Redesigning a minibinder for an archaeal pseudouridine synthase

A lone tryptophan, set in a loop, stands out in an arginine-rich site on this archaeal pseudouridine synthase, an enzyme that converts uridine in RNA to pseudouridine. The site was the target of a helical, 64-residue minibinder. Every structure and effect on binding described here was a prediction, presumably reasonable but never measured.

Target sequence: MSGEFPMRMQRYLARSGLGSRRKCEELIDDGRVTLNGKVVSEKGVLVNQGDIVMADGRKVSPIPFRYFILNKPEGIISVNDDSRGRTWVVDLIPDGRKLGLFPAGRLDLDTTGLMLITNDGRLANRIMHPRYGIRKEYRALVKGTWTPDTLRSRLKGKVVLENGEVVDGIEVVSAFPESGDTRTVITIHEGRKHVVKRLFTAIGTRVLELERTAIGSLRAPDLEKGQWKEMDRTGIERALLS

Starting binder: DYDEFLASLTYEELVDLANELFIAFVDAYYEAGMTDDEVEDEVEDDWNDFQHDLFGDWYDLIDQ

Modelled complex:
């Protein structure tokens, strides 16, 4: 963190919750920003530690890294469907856009469960990039009668998806009958689009319900759909590494 | 045009794009021969700025 200064003014403003660097350049161009009492009129001005930056007459400073876990409900979609849809996942968190929050990774529209929302890109990288091997746990309702042994047999080794893609390293934790279908828990370290649904399709069934229940050791059993809680970095890192 | 492309994305497509580009950035750094520590240092600065810009621009375009 000590290596963040000197910082370009547009970056400083963006990290202070004033929007993208592009939007912050507009603030500069409009003469709405001062550095130590002097109006900033040029792009590329550097901010040093201890400088006082004002925007629209208010002192601004970079927002600390924040970390939220969310139980994502179904149907969180874009508002560009005439504002009738649910808010985006970041909007479930108060001031989420102002805090510069973004989702760490992806969860399909009709998939529910655990999601990390943060403004910390390094932590997001640890979750999203396959090279780090963070396993994700899913609870799925799948069509038909399956036992743990039959699922393990079909999912053992490499599974070839419909488009020739290969998925490996799938573990079946449990499987129980549910009303003529099967409730199963699996782990994988895949994050590709629809991969869990495509996986079950490839072995001859289909997913009826899908919930992500863990990212590494991170869980949120007490969060109801749509609820979130804030965590500190140490708590998140400990859960991801263990 | 960047604005037209970005405004054409749904939120889900935006998240997918960000994830794909992030993985590609990291892979490119490793292909250039960087160590794990070097990638973590470069990725923190580049990714944070890029992701903030991408989502921030999209939010601004959709709010108009």
């Amino acid at each position: 963190m000590s290596g963040e200064f000197p910082m370009r003014m547009q970056r400083y403003l963006a990290r202070s919750g004033l929007g993208s660097r592009r939007k912050c350049e507009e603030l500069i161009d409009d003469g709405r920003v001062t550095l130590n009492g002097k109006v900033v009129s040029e792009k590329g001005v550097l901010v040093n530690q201890g400088d006082i930056v004002m925007a629209d007459g208010r002192k601004v400073s970079p927002i600390p890294f924040r970390y939220f876990i969310l139980n994502k409900p179904e149907g969180i979609i874009s508002v560009n469907d005439d504002s009738r849809g649910r808010t985006w996942v970041v909007d479930l968190i108060p001031d989420g856009r102002k805090l510069g929050l973004f989702p760490a990774g992806r969860l399909d529209l009709d998939t529910t469960g655990l999601m990390l929302i943060t403004n910390d890109g390094r932590l997001a990288n640890r979750i999203m990039h396959p090279r780090y091997g963070i396993r994700k746990e899913y609870r799925a309702l799948v069509k038909g009668t399956w036992t743990p042994d039959t699922l393990r047999s079909r999912l053992k080794g490499k599974v070839v998806l419909e488009n020739g893609e290969v998925v490996d390293g799938i573990e079946v934790v449990s499987a129980f009958p549910e009303s003529g279908d099967t409730r199963t828990v699996i782990t994988i370290h895949e994050g590709r689009k629809h991969v869990v649904k495509r996986l079950f399709t490839a072995i001859g069934t289909r997913v009826l319900e899908l919930e992500r229940t863990a990212i590494g050791s991170l869980r949120a059993p007490d969060l109801e759909k749509g609820q979130w809680k804030e965590m500190d970095r140490t708590g998140i890192e400990r859960a991801l590494l263990s | 045009d960047y604005d037209e492309f970005l405004a054409s994305l749904t939120y889900e497509e935006l998240v997918d794009l960000a994830n794909e580009l992030f993985i590609a950035f990291v892979d490119a750094y490793y292909e250039a021969g960087m160590t794990d520590d070097e990638v973590e240092d470069e990725v923190e600065d580049d990714w944070n700025d890029f992701q903030h810009d991408l989502f921030g621009d999209w939010y601004d375009l959709i709010d108009q």

Each mutant was built from the running best, initially the starting binder, and compared with it. All substitutions were in the binder.

1. His52Gln replaced a helix 3 histidine that rested on the target's Gly100. The mutant was a better predicted binder and became the running best. Gln52 only grazed the target's Ala14, Arg15, Ser20, Gly100 and Asn119, which explained little. The benefit may have been indirect, since the binder's backbone at Glu44 and Asp45 gained hydrogen bonds to the target's Arg15 and Arg11.

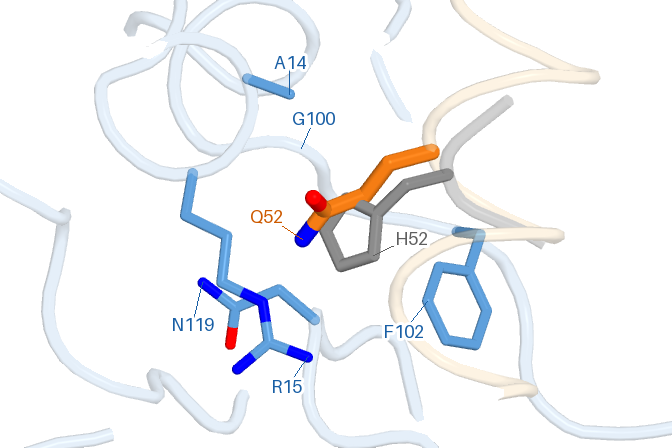
His52Gln with target Ala14, Arg15, Gly100, Phe102 and Asn119; in the close-ups, old side chains are gray, new ones orange and target residues blue. Here and below, any dashes link polar atoms that lie close in one sampled model; the text counts only contacts that most of the models share.

2. Asp16Asn and Ile23Leu were combined in helix 2. Asp16 had formed salt bridges with the target's Arg106 and Lys193, while Ile23 lay against its His129 and Pro130. The pair was expected to enhance affinity and was kept. In a shifted pose, Asn16 packed against Arg106 and hydrogen-bonded to the target's Leu107 backbone, and Leu23 met its Met128 and His129. Closer fit may have outweighed the lost salt bridges, though neither substitution could be credited alone.

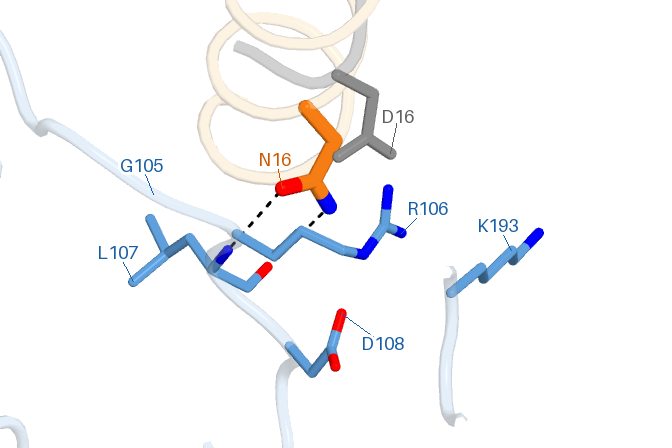
Asp16Asn with target Arg106, Leu107, Asp108 and Lys193.

3. Asn19Trp and Tyr30Gln in helix 2 accompanied Asp45Trp and Trp58Leu in helix 3. On the target, Asn19 had hydrogen-bonded to the Pro103 and Gly105 backbone, and Tyr30 to Arg131 and Tyr132; Asp45 had paired with Arg11, Arg15 and Arg21, and Trp58 had touched Trp88. This far poorer predicted binder was discarded. No reliable complex emerged, and the blame could not be apportioned.

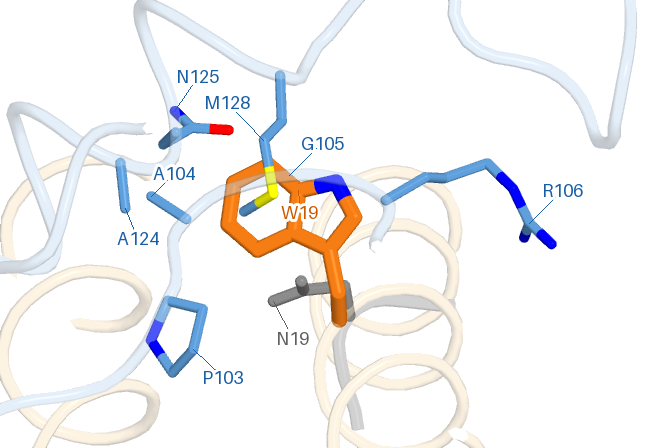
Asn19Trp, overlaid on the earlier pose, with target Pro103, Gly105 and Met128.

4. Gly56Asn added a side chain at a helix 3 position without steady target contact. It was expected to hurt binding and was not retained. Asn56 reached the target's Gly19 and Ser20, but the pose moved and the binder's Asn19 lost its hold on Pro103 and Met128. In this background, the new contact apparently cost more than it supplied.

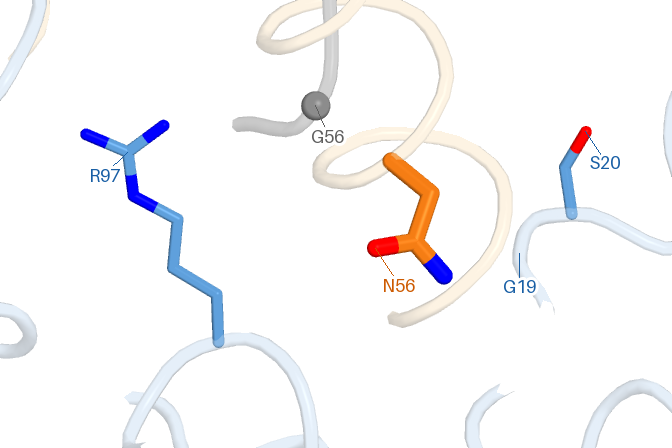
Gly56Asn with target Gly19, Ser20 and Arg97.

5. Tyr30Trp in helix 2 was paired with Phe55Gln in helix 3. The tyrosine had hydrogen-bonded to the target's Arg131 and Tyr132, and the phenylalanine had leaned on its Phe102. Predicted affinity fell steeply, so both were dropped. The mutant could not be placed with confidence; losing either the hydroxyl or the aromatic packing might have been responsible.

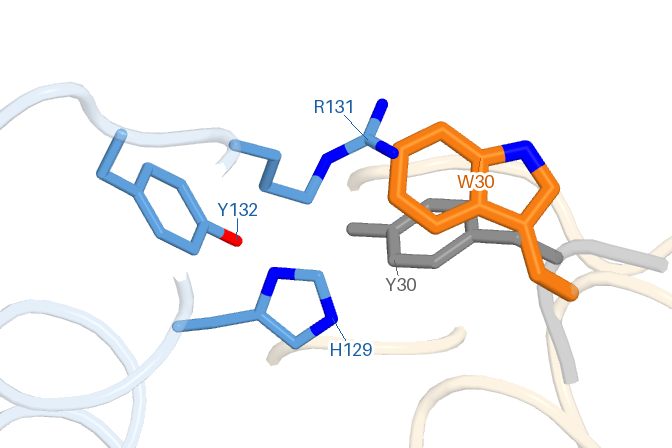
Tyr30Trp, overlaid on the earlier pose, with target His129, Arg131 and Tyr132.

6. Tyr30Ser changed only that tyrosine, whose ring also lay along the target's Arg131. The substitution was expected to hurt greatly and was rejected. Again there was no dependable pose. Serine retains a hydroxyl but lacks the ring and its reach, so tyrosine probably served by combining packing with well-placed hydrogen bonds.

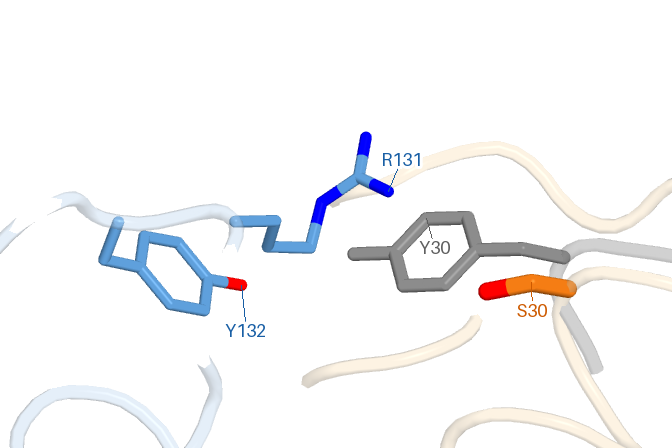
Tyr30Ser, overlaid on the earlier pose, with target Arg131 and Tyr132.

7. Leu21Lys in helix 2 joined Gln51Thr, Gly56Asn and Asp60Glu in helix 3. Of the old residues, only Gln51 touched the target steadily, at Phe102. Together they were expected to help, and all were carried forward. Thr51 stayed on Phe102, which the binder's Val15 and Ala18 now also reached, although Gln52 and Phe55 left it. Asn56 brushed the target's Lys23, while Lys21 and Glu60 made no lasting contact. Since Gly56Asn alone had been unfavorable, the gain presumably depended on its companions.

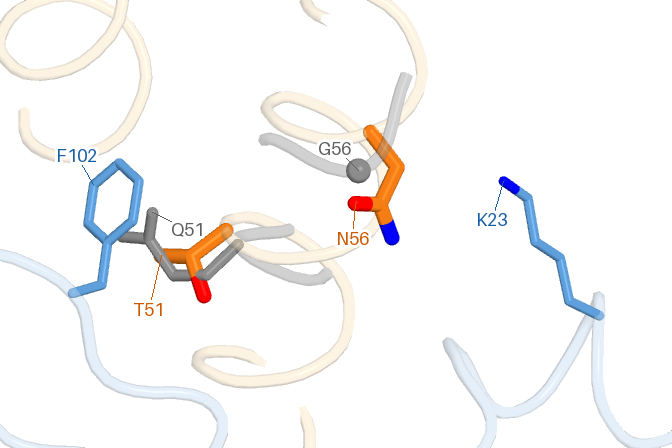
Gln51Thr and Gly56Asn with target Lys23 and Phe102.

8. Val15Leu lengthened a helix 2 side chain nestled against the target's Phe102, Pro103 and Leu107. The result was a much poorer predicted binder, and valine stayed. Leu15 touched Pro103 and Arg106 as the pose shifted, and the binder's Tyr11 and Glu12 came away from Leu107. The space seemed too tight for the larger residue.

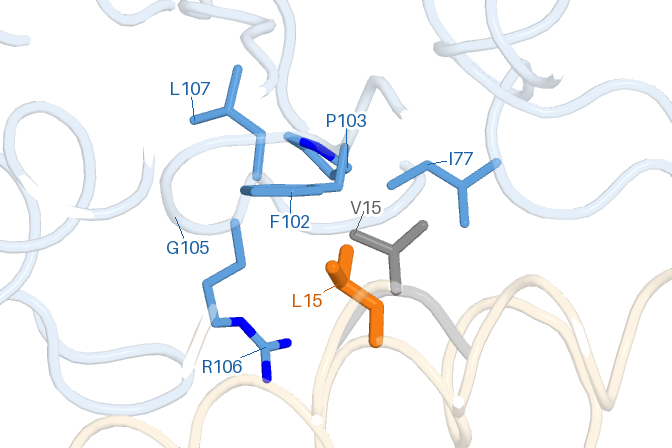
Val15Leu with target Phe102, Pro103, Arg106 and Leu107.

9. Asn19Val, Glu20Trp and Tyr30Glu in helix 2 came with Gln52Tyr in helix 3. Asn19 had hydrogen-bonded to the target backbone at Pro103 and Gly105, and Gln52 at Gly100; Glu20 had formed a salt bridge with the target's Arg106, and Tyr30 had engaged its Arg131 and Tyr132. The set was expected to reduce affinity sharply and was abandoned. No credible pose remained. Given the serine mutant, losing Tyr30 might have sufficed, but no cause was isolated.

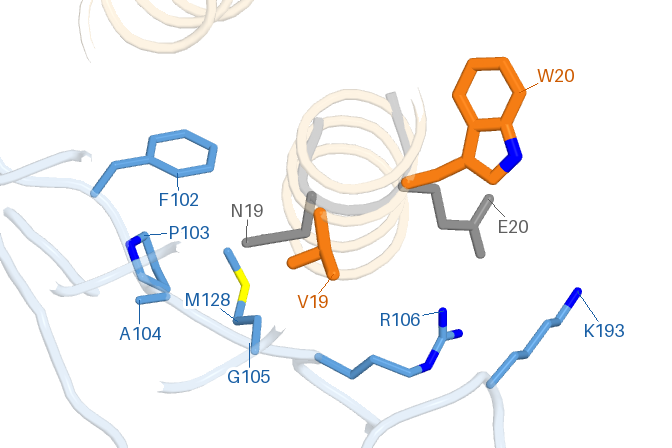
Asn19Val and Glu20Trp, overlaid on the earlier pose, with target Pro103, Gly105 and Arg106.

10. Trp47Thr shrank a helix 3 residue that had spread across the target's Phe102, Pro103, Ala104, Asn119, Gly121, Ala124 and Met128 and hydrogen-bonded to its Thr118 backbone. A better predicted binder resulted and became the running best. Thr47 touched just Phe102 and Gly121, but the binder's Val43 now reached Gly121, and Phe55 settled on Phe102 and Pro103. For all its contacts, the bulky indole may have kept its neighbors from seating.

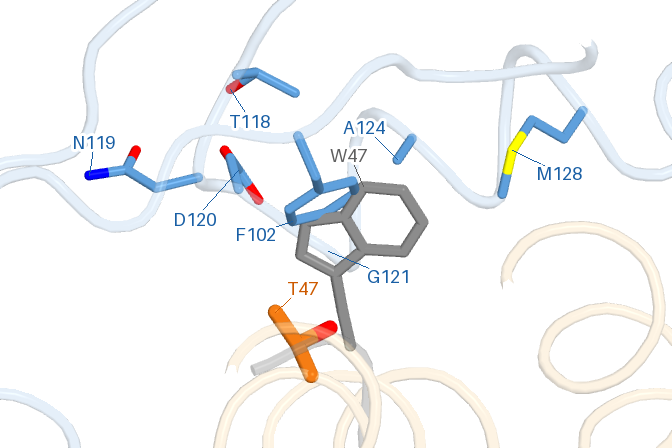
Trp47Thr with target Phe102, Thr118, Gly121 and Met128.

11. Glu20Asn removed the helix 2 carboxylate that paired with the target's Arg106. It was expected to hurt severely, and glutamate was retained. The complex could no longer be modelled convincingly. Shorter and neutral, asparagine could not form the salt bridge, which may have mattered especially once position 16 had lost its charge.

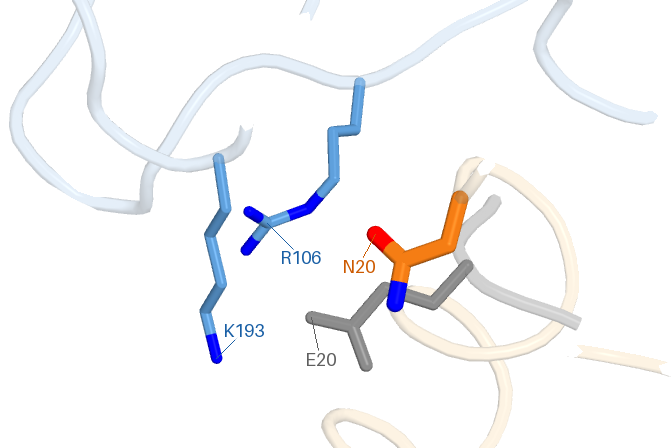
Glu20Asn with target Arg106 and Lys193.

12. Tyr11Leu replaced a helix 2 ring lying against the target's Trp88, Val89 and Leu107. Predicted affinity dropped markedly, leaving the running best unchanged. Leu11 touched the target's Ile76 and Trp88, while the binder's Asn16 lost Arg106 and Leu107, and Glu20 lost its salt bridge. The broad ring probably anchored this end of the helix.

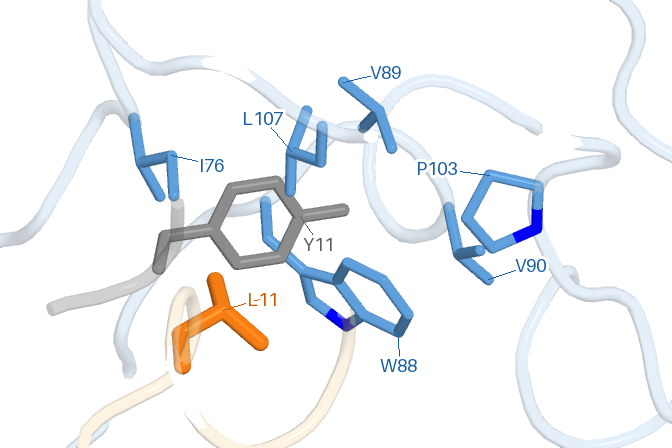
Tyr11Leu with target Ile76, Trp88, Val89 and Leu107.

13. Asn48Arg put a long, positive side chain in helix 3, where asparagine had touched the target's Ala14. The substitution was expected to enhance affinity and was adopted. Arg48 hydrogen-bonded to the target's Ser2 and Asn119 backbone and packed against its Arg15. These contacts apparently outweighed both the like charge of Arg15 and the loss of a salt bridge from the binder's Glu44 to the target's Arg122.

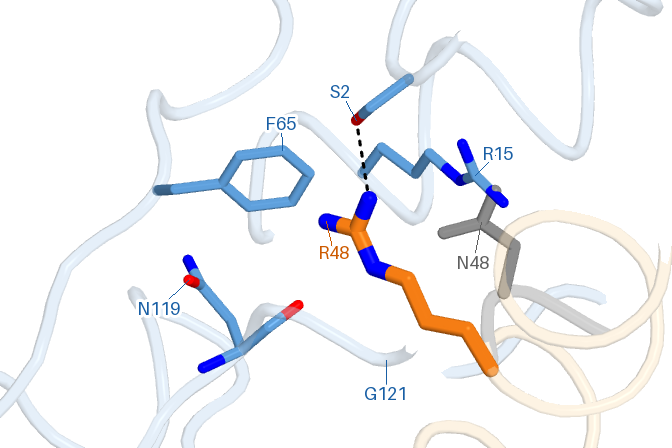
Asn48Arg, with the old binder overlaid on the new pose, beside target Ser2, Arg15 and Asn119.

14. Phe22His exchanged a helix 2 ring that covered the target's Gly121, Asn125 and Met128. The mutant, a far poorer predicted binder, was set aside. It yielded no trustworthy pose, perhaps because the smaller, more polar imidazole was ill suited to burial against the methionine.

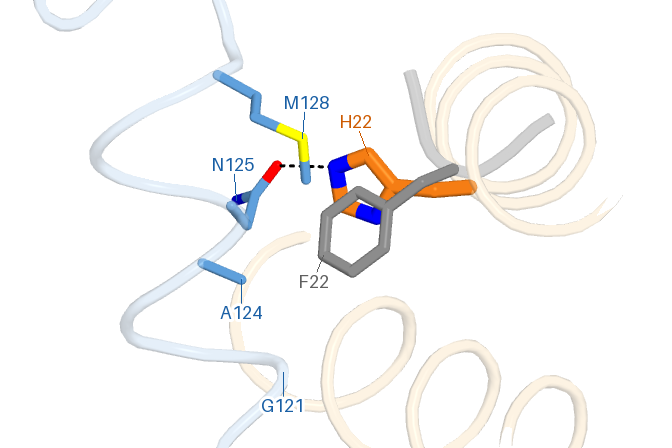
Phe22His with target Gly121, Ala124, Asn125 and Met128.

15. Gln52His restored the original helix 3 residue. By now the glutamine hydrogen-bonded to the target's Gly100 backbone and packed against Gly100 and Phe102. The reversion was expected to reduce affinity greatly and was not kept. His52 touched the target's Ala14 and Gly100 but lacked the hydrogen bond and the Phe102 contact. As in the first mutant, the flexible amide seemed to fit better than the ring.

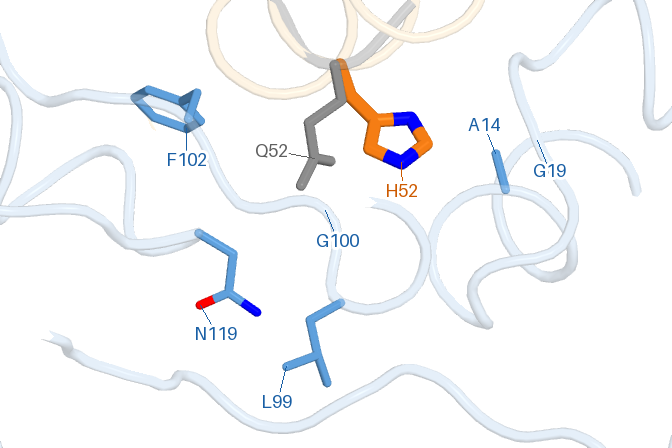
Gln52His with target Ala14, Gly100 and Phe102.

The best design overall was mutant 13, a far better predicted binder than the start, with a confidently modelled interface. It carried Asp16Asn, Leu21Lys, Ile23Leu, Trp47Thr, Asn48Arg, Gln51Thr, His52Gln, Gly56Asn and Asp60Glu.

Final binder: DYDEFLASLTYEELVNLANEKFLAFVDAYYEAGMTDDEVEDEVEDDTRDFTQDLFNDWYELIDQ

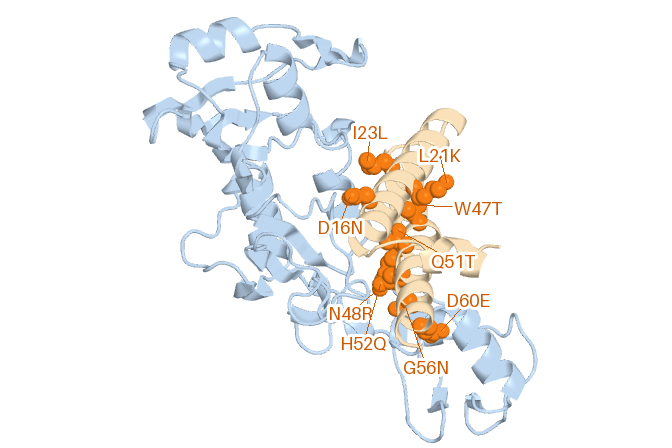
The final complex, with the target pale blue, the binder pale orange and side chains that differ from the start as orange spheres.

For this target, the predictions favored a helix 2 with well-fitted nonpolar groups: tyrosine at binder position 11 against the target's Trp88 and Leu107, a compact valine at 15 against Pro103, and phenylalanine at 22 against Met128. They also favored glutamate at 20, near Arg106, and tyrosine at 30, along Arg131. In helix 3 they preferred a small threonine at 47, a far-reaching arginine at 48, and glutamine at 52 to meet the target's Gly100 backbone. Acidic binder residues such as Asp45, Asp49 and Asp53 complemented the target's Arg11, Arg15 and Arg21 in the final model, though none was tested alone. The changes to avoid, by these predictions, were extra bulk at 15 or 47, smaller replacements for the rings at 11, 22 and 30, loss of the charge at 20, and histidine at 52.